The target is a YafQ family toxin of a type II toxin-antitoxin system from Pseudomonas aeruginosa.

Target sequence: MNREAVLHEQFKRELHNEKQAGRDLTKLKQAMQILSQGGVLPFEYCDGPLVSGQGSHTCVVGIGLHLIYKVDVEMGWVVFARLGSSSIFE

Starting binder sequence: SKVKPVNVIAGDIVAVAGGDRVAINVTSKSGEEAVIPIKLEDLEKLYEELKKLEEEEDSELIRLLVKGVELLMKAIKEAEEQQ

Predicted structure:
């Protein structure tokens, strides 16, 4: 069951910054593919709910690299909202 | 034997629990990573082993893992008490 991937503007900027920094994005790409295919992340990603995010989730997609996403069940979307160090939780 | 979703994020420590599963991810200042995915029923045993290792070795990763497990156990208990 596929989901449409929706990238927030802030996520796009943060992804660009991580690419410019030479970050290994292999785990991020795998996570985005799993989520876009309607899957659930393996628990090694430390996938969990973001308390203040109203159904948003956090996971770890690299060394010190965090992803915030949300599945919109009604629309059939997976929304990628934030990407970065633990500072994105501040 | 099943817990409500819990997500602890404390600097370089991420610890999550939900259902019968737990995962802990820590990152040292030097950029080393440790990731431990386990079943919830094994969490206390993991804690005991980590405390033993902490006494035997001066390791930042072990200290972070110990702290991560402690924060997670506290968060699980607090989530249960809010019902």
């Amino acid at each position: 069951m596929n989901r449409e991937a929706v990238l927030h503007e802030q996520f796009k900027r943060e992804l660009h910054n991580e690419k410019q920094a030479g970050r290994d994005l292999t785990k991020l790409k795998q996570a985005m593919q799993i989520l876009s295919q309607g899957g659930v992340l393996p628990f090694e990603y430390c996938d969990g709910p973001l308390v203040s995010g109203q159904g948003s989730h956090t996971c770890v997609v690299g060394i010190g690299l965090h992803l915030i996403y949300k599945v919109d069940v009604e629309m059939g979307w997976v929304v990628f909202a934030r990407l970065g160090s633990s500072s994105i939780f501040e | 034997s099943k817990v409500k979703p819990v997500n602890v994020i404390a600097g370089d420590i991420v610890a999550v629990a939900g259902g019968d599963r737990v995962a802990i991810n820590v990152t040292s200042k030097s950029g080393e990573e440790a990731v431990i995915p386990i079943k919830l029923e094994d969490l206390e045993k993991l804690y005991e082993e980590l405390k033993k290792l902490e006494e035997e070795e001066d390791s930042e990763l072990i200290r972070l893992l110990v702290k991560g497990v402690e924060l997670l156990m506290k968060a699980i208990k607090e989530a249960e008490e809010q019902q």

All structures and binding outcomes here are computer predictions, judged by a model's score for the interface rather than by experiment.

Q: The starting binder is the first template, the design to beat. On its first strand, N7 hydrogen-bonds to target T58 and the G48 and P49 backbone, while I9 rests on target T58 and F89. What do N7→Q and I9→L do together?

A: Computed binding goes down, and the model cannot place the binder reliably. The longer glutamine may misalign the hydrogen bonds, but the two effects cannot be separated. Neither edit is kept.

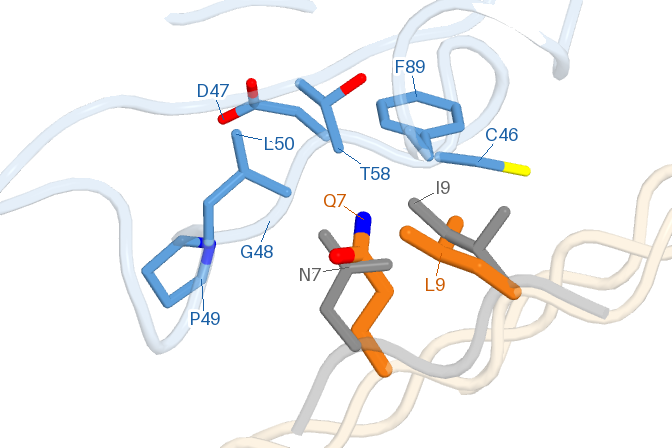
N7→Q and I9→L near target G48, P49, T58 and F89, with old side chains gray, new ones orange and target residues blue. Throughout, dashed lines are the polar contacts of just the one model drawn; only those that persist from model to model count as bonds in the text.

Q: Binder I38, on the fourth strand, only grazes target F43. How does I38→V fare?

A: It is inferior by the score, so I38 stays. Valine grazes F43 too, and the contacts do not explain the loss.

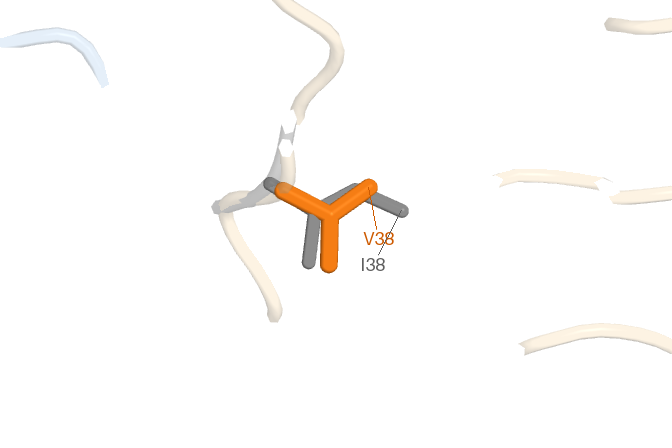
I38→V, with no target residue near enough to be drawn.

Q: Binder I9 lies against target T58 and F89. What follows from I9→V alone?

A: Predicted affinity decreases sharply, and no dependable pose emerges. Valine is one carbon shorter and probably cannot fill the space beside the F89 ring. The template is unchanged.

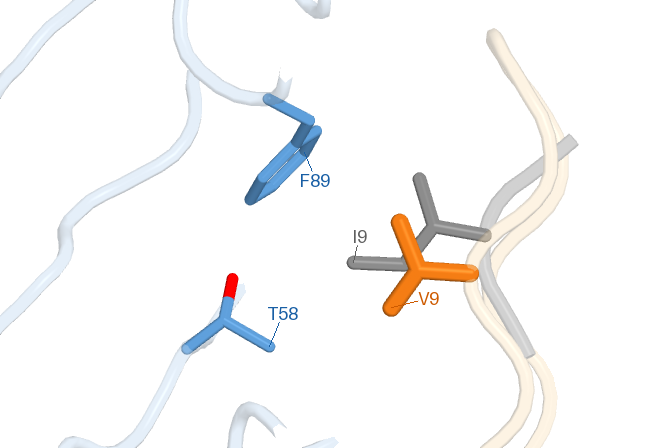
I9→V beside target T58 and F89.

Q: On the binder's fourth strand, V35 brushes target E44 and P37 sits on target F43. What is the effect of V35→L with P37→M?

A: The modelled interface improves, and this design becomes the template. L35 lightly touches target E44 and C46, and M37 lies along E44. Elsewhere, binder D12 gains a hydrogen bond to target S86, while binder V16 and T27 meet target F43 and G64, respectively. Binder P5 leaves P49, and N7 loses its bonds to G48 and T58. The larger side chains may reseat the sheet, though neither can be credited alone.

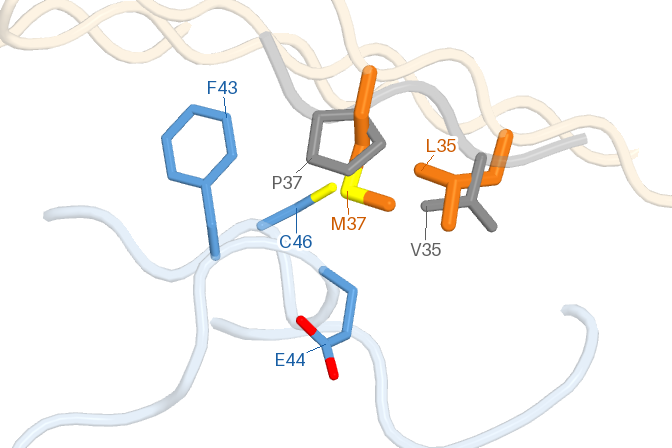
V35→L and P37→M with target F43, E44 and C46.

Q: Binder N25, on the third strand, contacts target V60. What happens with N25→R?

A: Computed binding drops steeply, leaving the pose uncertain. A long, positive side chain may be hard to fit beside nonpolar V60. The template keeps N25.

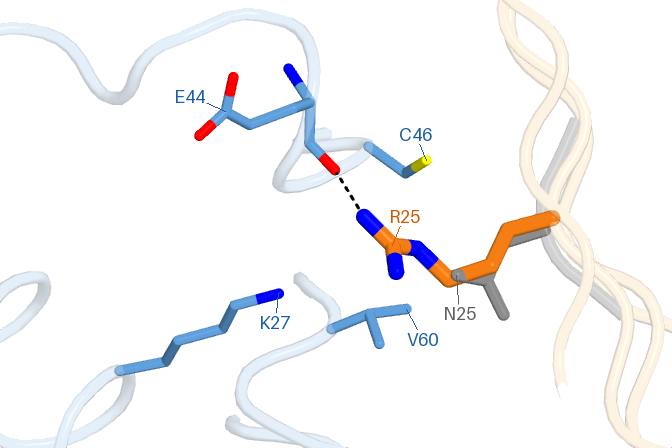
N25→R near target K27, E44, C46 and V60.

Q: Binder E33, on the fourth strand, leans on the target loop residue I63. Where does E33→M lead?

A: The edit is predicted to be very harmful and is dropped. Methionine might seem a natural partner for isoleucine, yet the model finds no reliable placement. The carboxylate may matter in a way the contacts do not show.

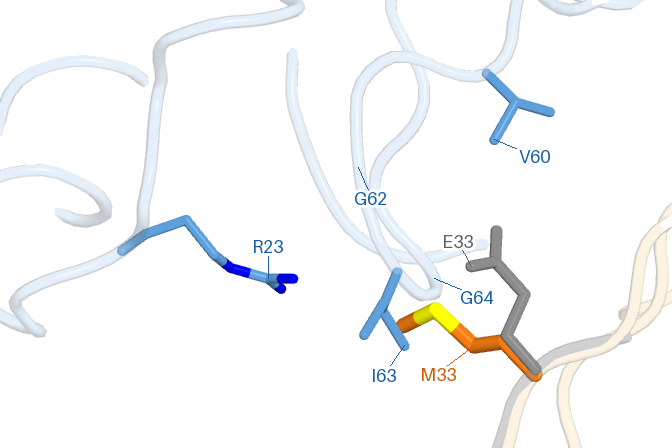
E33→M, laid onto the earlier design's pose, near target R23, V60, G62, I63 and G64.

Q: Binder N7 now lies against target G48 and P49, with a hydrogen bond to the P49 backbone. What does N7→H do?

A: Predicted affinity increases greatly, and H7 enters the template. Histidine preserves those contacts and adds a hydrogen bond to the backbone of target C46. Its flat ring probably suits this loop because it can lie against the main chain while offering nitrogens for bonding.

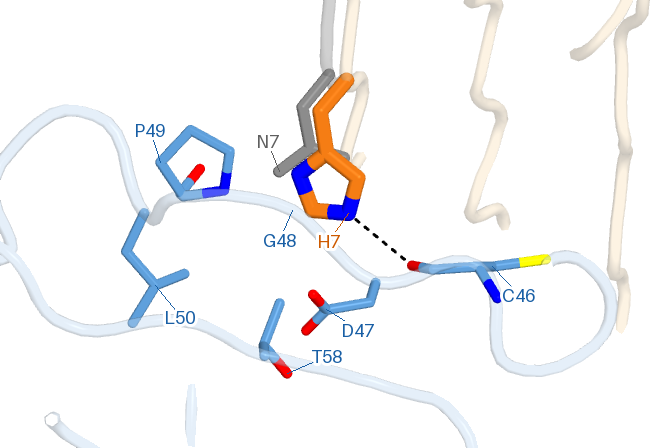
N7→H with target C46 through L50 and T58.

Q: With H7 in place, binder N25 still touches target V60. How does N25→R fare in this setting?

A: The design is inferior by the score and is set aside. R25 holds onto V60 and bonds to the target E44 backbone, but it comes close to the positive target K27. Binder T27 also loses a hydrogen bond to the target G64 backbone. Charge repulsion and bulk could account for both arginine results.

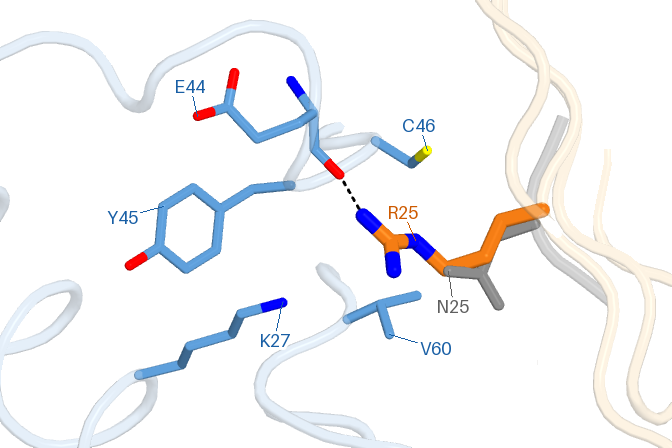
N25→R among target K27, E44, Y45, C46 and V60.

Q: Binder H7 covers target G48 and P49 and bonds to the backbone of C46 and P49. What comes of H7→I?

A: Computed binding goes down, so H7 remains. I7 touches only G48, although binder P5 regains contact with P49. Isoleucine's side chain cannot form hydrogen bonds, which suggests that this loop needs more than nonpolar bulk.

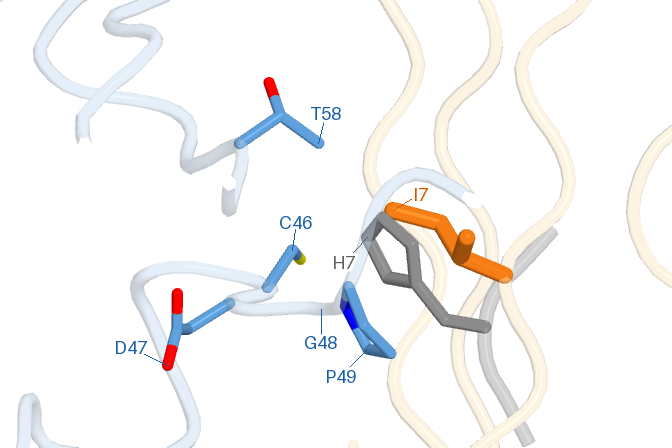
H7→I beside target C46 through P49 and T58.

Q: Binder R21, on the third strand, rests on target F43, and binder L35 now lies against target E44. What do R21→V and L35→S do?

A: The modelled interface deteriorates badly, with no trustworthy pose, and both edits are discarded. Each shortens a side chain, plausibly uncovering the target helix that carries F43 and E44. Either or both could be responsible.

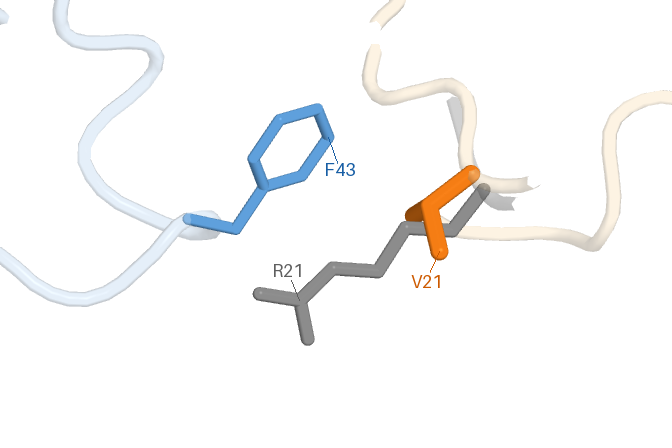
R21→V beside target F43.

Q: Binder G18, on the second strand, makes only glancing contact with target F43. What is the result of G18→K?

A: The edit is predicted to be helpful and is carried forward. K18 also just skims F43, so the contacts offer no explanation. Replacing flexible glycine might steady the strand.

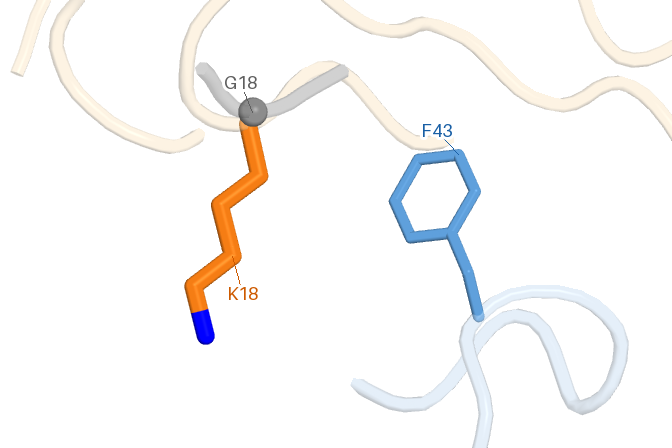
G18→K beside target F43.

Q: Binder V14, on the second strand, and binder N25 both touch target V60. How do V14→T and N25→K fare together?

A: Predicted affinity decreases greatly, and the binder's position becomes uncertain. Threonine puts a hydroxyl into a nonpolar contact, while lysine may bring the same charge problem as arginine. Their shares are unknown, and the template stands.

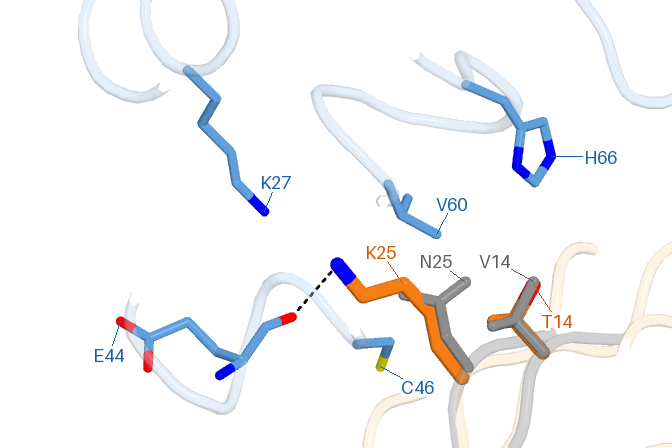
V14→T and N25→K near target K27, E44, C46, V60 and H66.

Q: Binder P5, in a loop, has no lasting target contact in this template, while I9 sits on target T58 and F89. What follows from P5→M with I9→L?

A: This design is superior by the score and takes over as the template. M5 reaches target P49 and L9 retains T58 and F89, though binder H7 loses its bond to the P49 backbone. Methionine's flexible, nonpolar chain against the proline ring is a plausible source of the gain, but this pair alone cannot establish that.

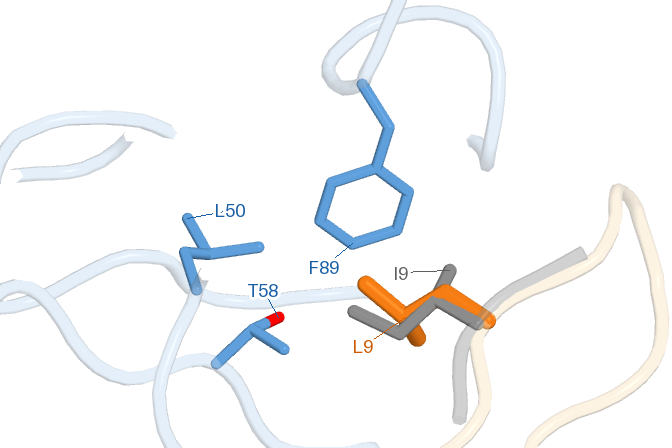
I9→L with target L50, T58 and F89.

Q: The binder loop residue D12 hydrogen-bonds to target S86, and binder V14 contacts target V60. What happens with D12→Y and V14→K?

A: Computed binding falls a long way, and neither edit is kept. Y12 only brushes S86. K14 spreads over target C46, C59 and V60 and bonds to T58. Binder H7 trades its C46 bond for one to P49, and L9 leaves T58. The lost S86 bond, or a charge crowded among nonpolar residues, may outweigh the added contacts.

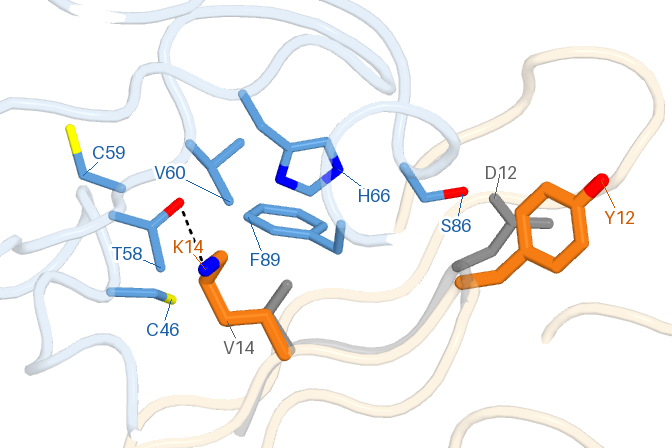
D12→Y and V14→K with target C46, T58, C59, V60, H66, S86 and F89.

Q: Binder M5 touches target P49, whereas L65, in the binder's second helix, has no consistent target contact. What do M5→L and L65→A do?

A: The pair is predicted to be harmless, but offers no clear gain and is not adopted. L5 still meets P49, and A65 remains without a steady partner. Binder L9 loses target T58, and M37 loses target F43. Leucine seems an adequate nonpolar substitute at position 5.

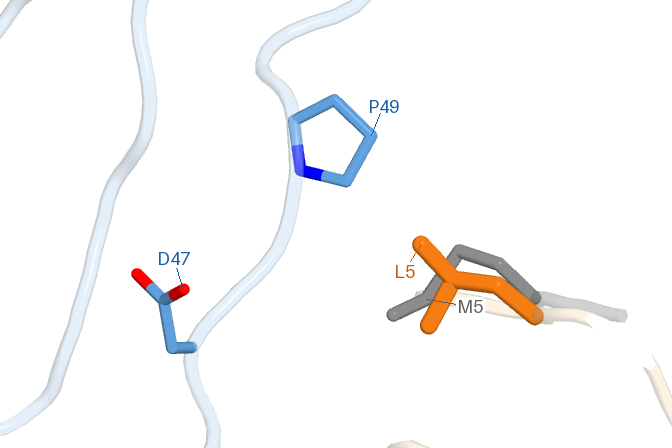
M5→L near target D47 and P49.

Q: Binder V14 rests on target V60, and binder M37 now spans target F43 and E44. What is the effect of V14→L with M37→N?

A: The modelled interface deteriorates greatly, so the template stays. L14 reaches target C46, C59 and V60, while N37 bonds to E44 but gives up F43. Binder K18 gains F43 and H7 regains P49, but L9 leaves T58. Crowding at position 14 or lost nonpolar cover at 37 could be the cause.

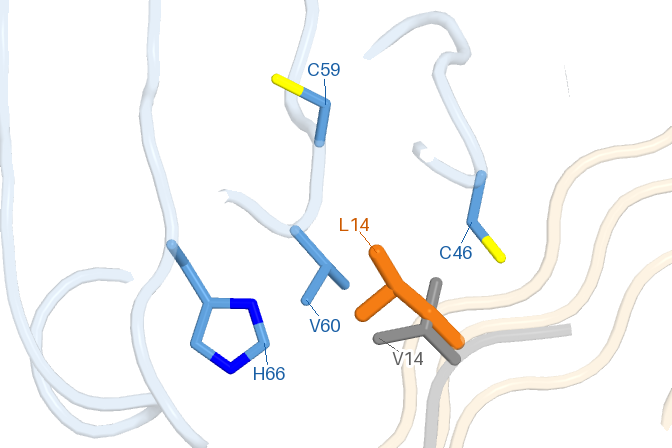
V14→L among target C46, C59, V60 and H66.

Q: Binder L9 lies against target T58 and F89. What does the reversal L9→I do?

A: Predicted affinity is about the same, and L9 is retained. I9 touches the same residues, while binder H7 picks up target D47 and a bond to the P49 backbone. Since either isomer serves here, the earlier gain from P5→M with I9→L probably comes from methionine.

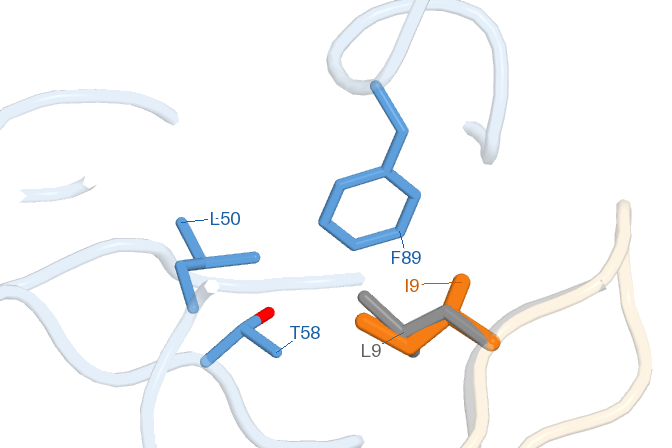
L9→I with target L50, T58 and F89.

Q: Binder V14 contacts target V60, and binder A23, on the third strand, contacts target F43. How do V14→E and A23→Q fare?

A: They are predicted to be very harmful together and are dropped, with no pose the model trusts. Both put larger, polar side chains against nonpolar surfaces, where they may crowd the interface or be costly to bury. Neither effect is isolated.

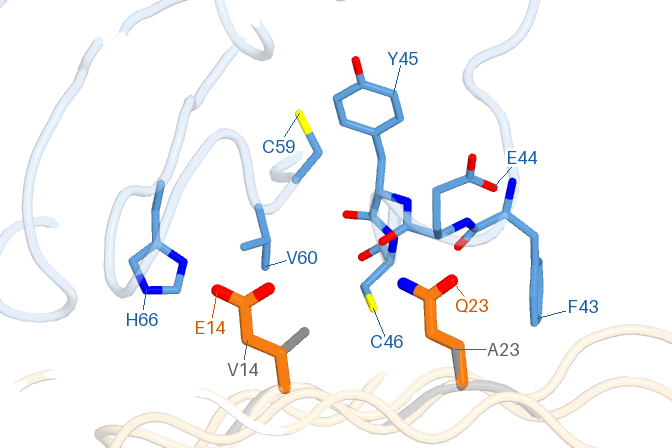
V14→E and A23→Q, laid onto the earlier design's pose, near target F43 through C46, C59, V60 and H66.

Q: Binder D12 bonds to target S86, and binder E33 lies against target I63. What comes of D12→V with E33→L?

A: Computed binding goes down, leaving the template as it is. V12 cannot make the side-chain hydrogen bond and only grazes S86. L33 still meets I63, but binder L35 loses target E44 and M37 loses F43. Removing either carboxylate may contribute, in line with the earlier edits at both positions.

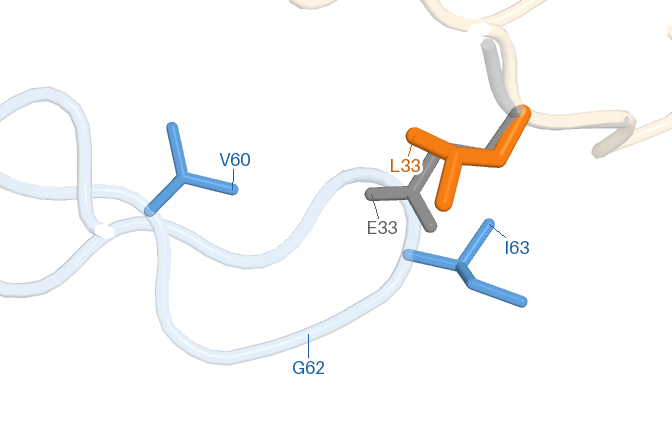
E33→L near target V60, G62 and I63.

The best design overall carries P5→M, N7→H, I9→L, G18→K, V35→L and P37→M. It is far superior to the start by the score, and its interface is predicted with confidence.

Final binder sequence: SKVKMVHVLAGDIVAVAKGDRVAINVTSKSGEEALIMIKLEDLEKLYEELKKLEEEEDSELIRLLVKGVELLMKAIKEAEEQQ

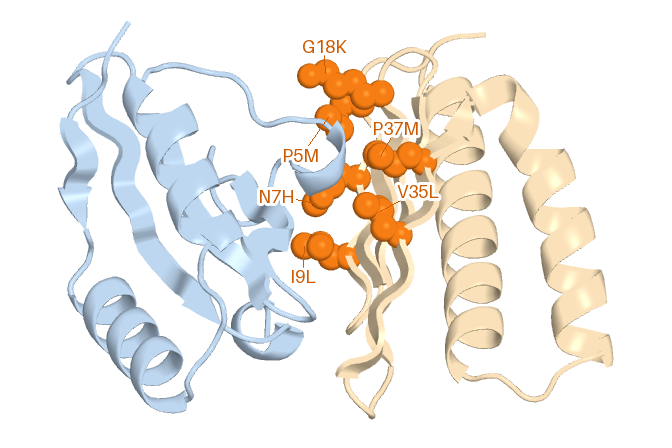
The whole final complex, with the target pale blue, the binder pale orange and side chains that differ from the start shown as orange spheres.

For this target, the predictions favor a binder sheet with well-fitted nonpolar contacts and select hydrogen bonds. At the target loop from C46 to P49, they favor histidine at binder position 7 for backbone bonding, with methionine or leucine at 5 against P49. Target T58 and F89 suit leucine or isoleucine at 9. Target F43 and E44 are covered by binder V16, R21, A23, L35 and M37, a mix of small side chains and longer ones with nonpolar stretches. Compact V14 and N25 suit target V60, while binder D12 bonds to S86, T27 bonds to the G64 backbone and E33 lies against I63. Lysine at 18 and isoleucine at 38 are also preferred, for reasons the contacts leave open.

The predictions disfavor isoleucine at 7, valine at 9, methionine at 33 and a long positive side chain at 25, near target K27. Replacing D12 or V14, enlarging A23, or shortening R21, L35 or M37 also looks risky, although those edits are only tested in pairs. Extra contacts do not by themselves raise predicted affinity, so the size and chemistry of each side chain appear to count for more than how much it touches.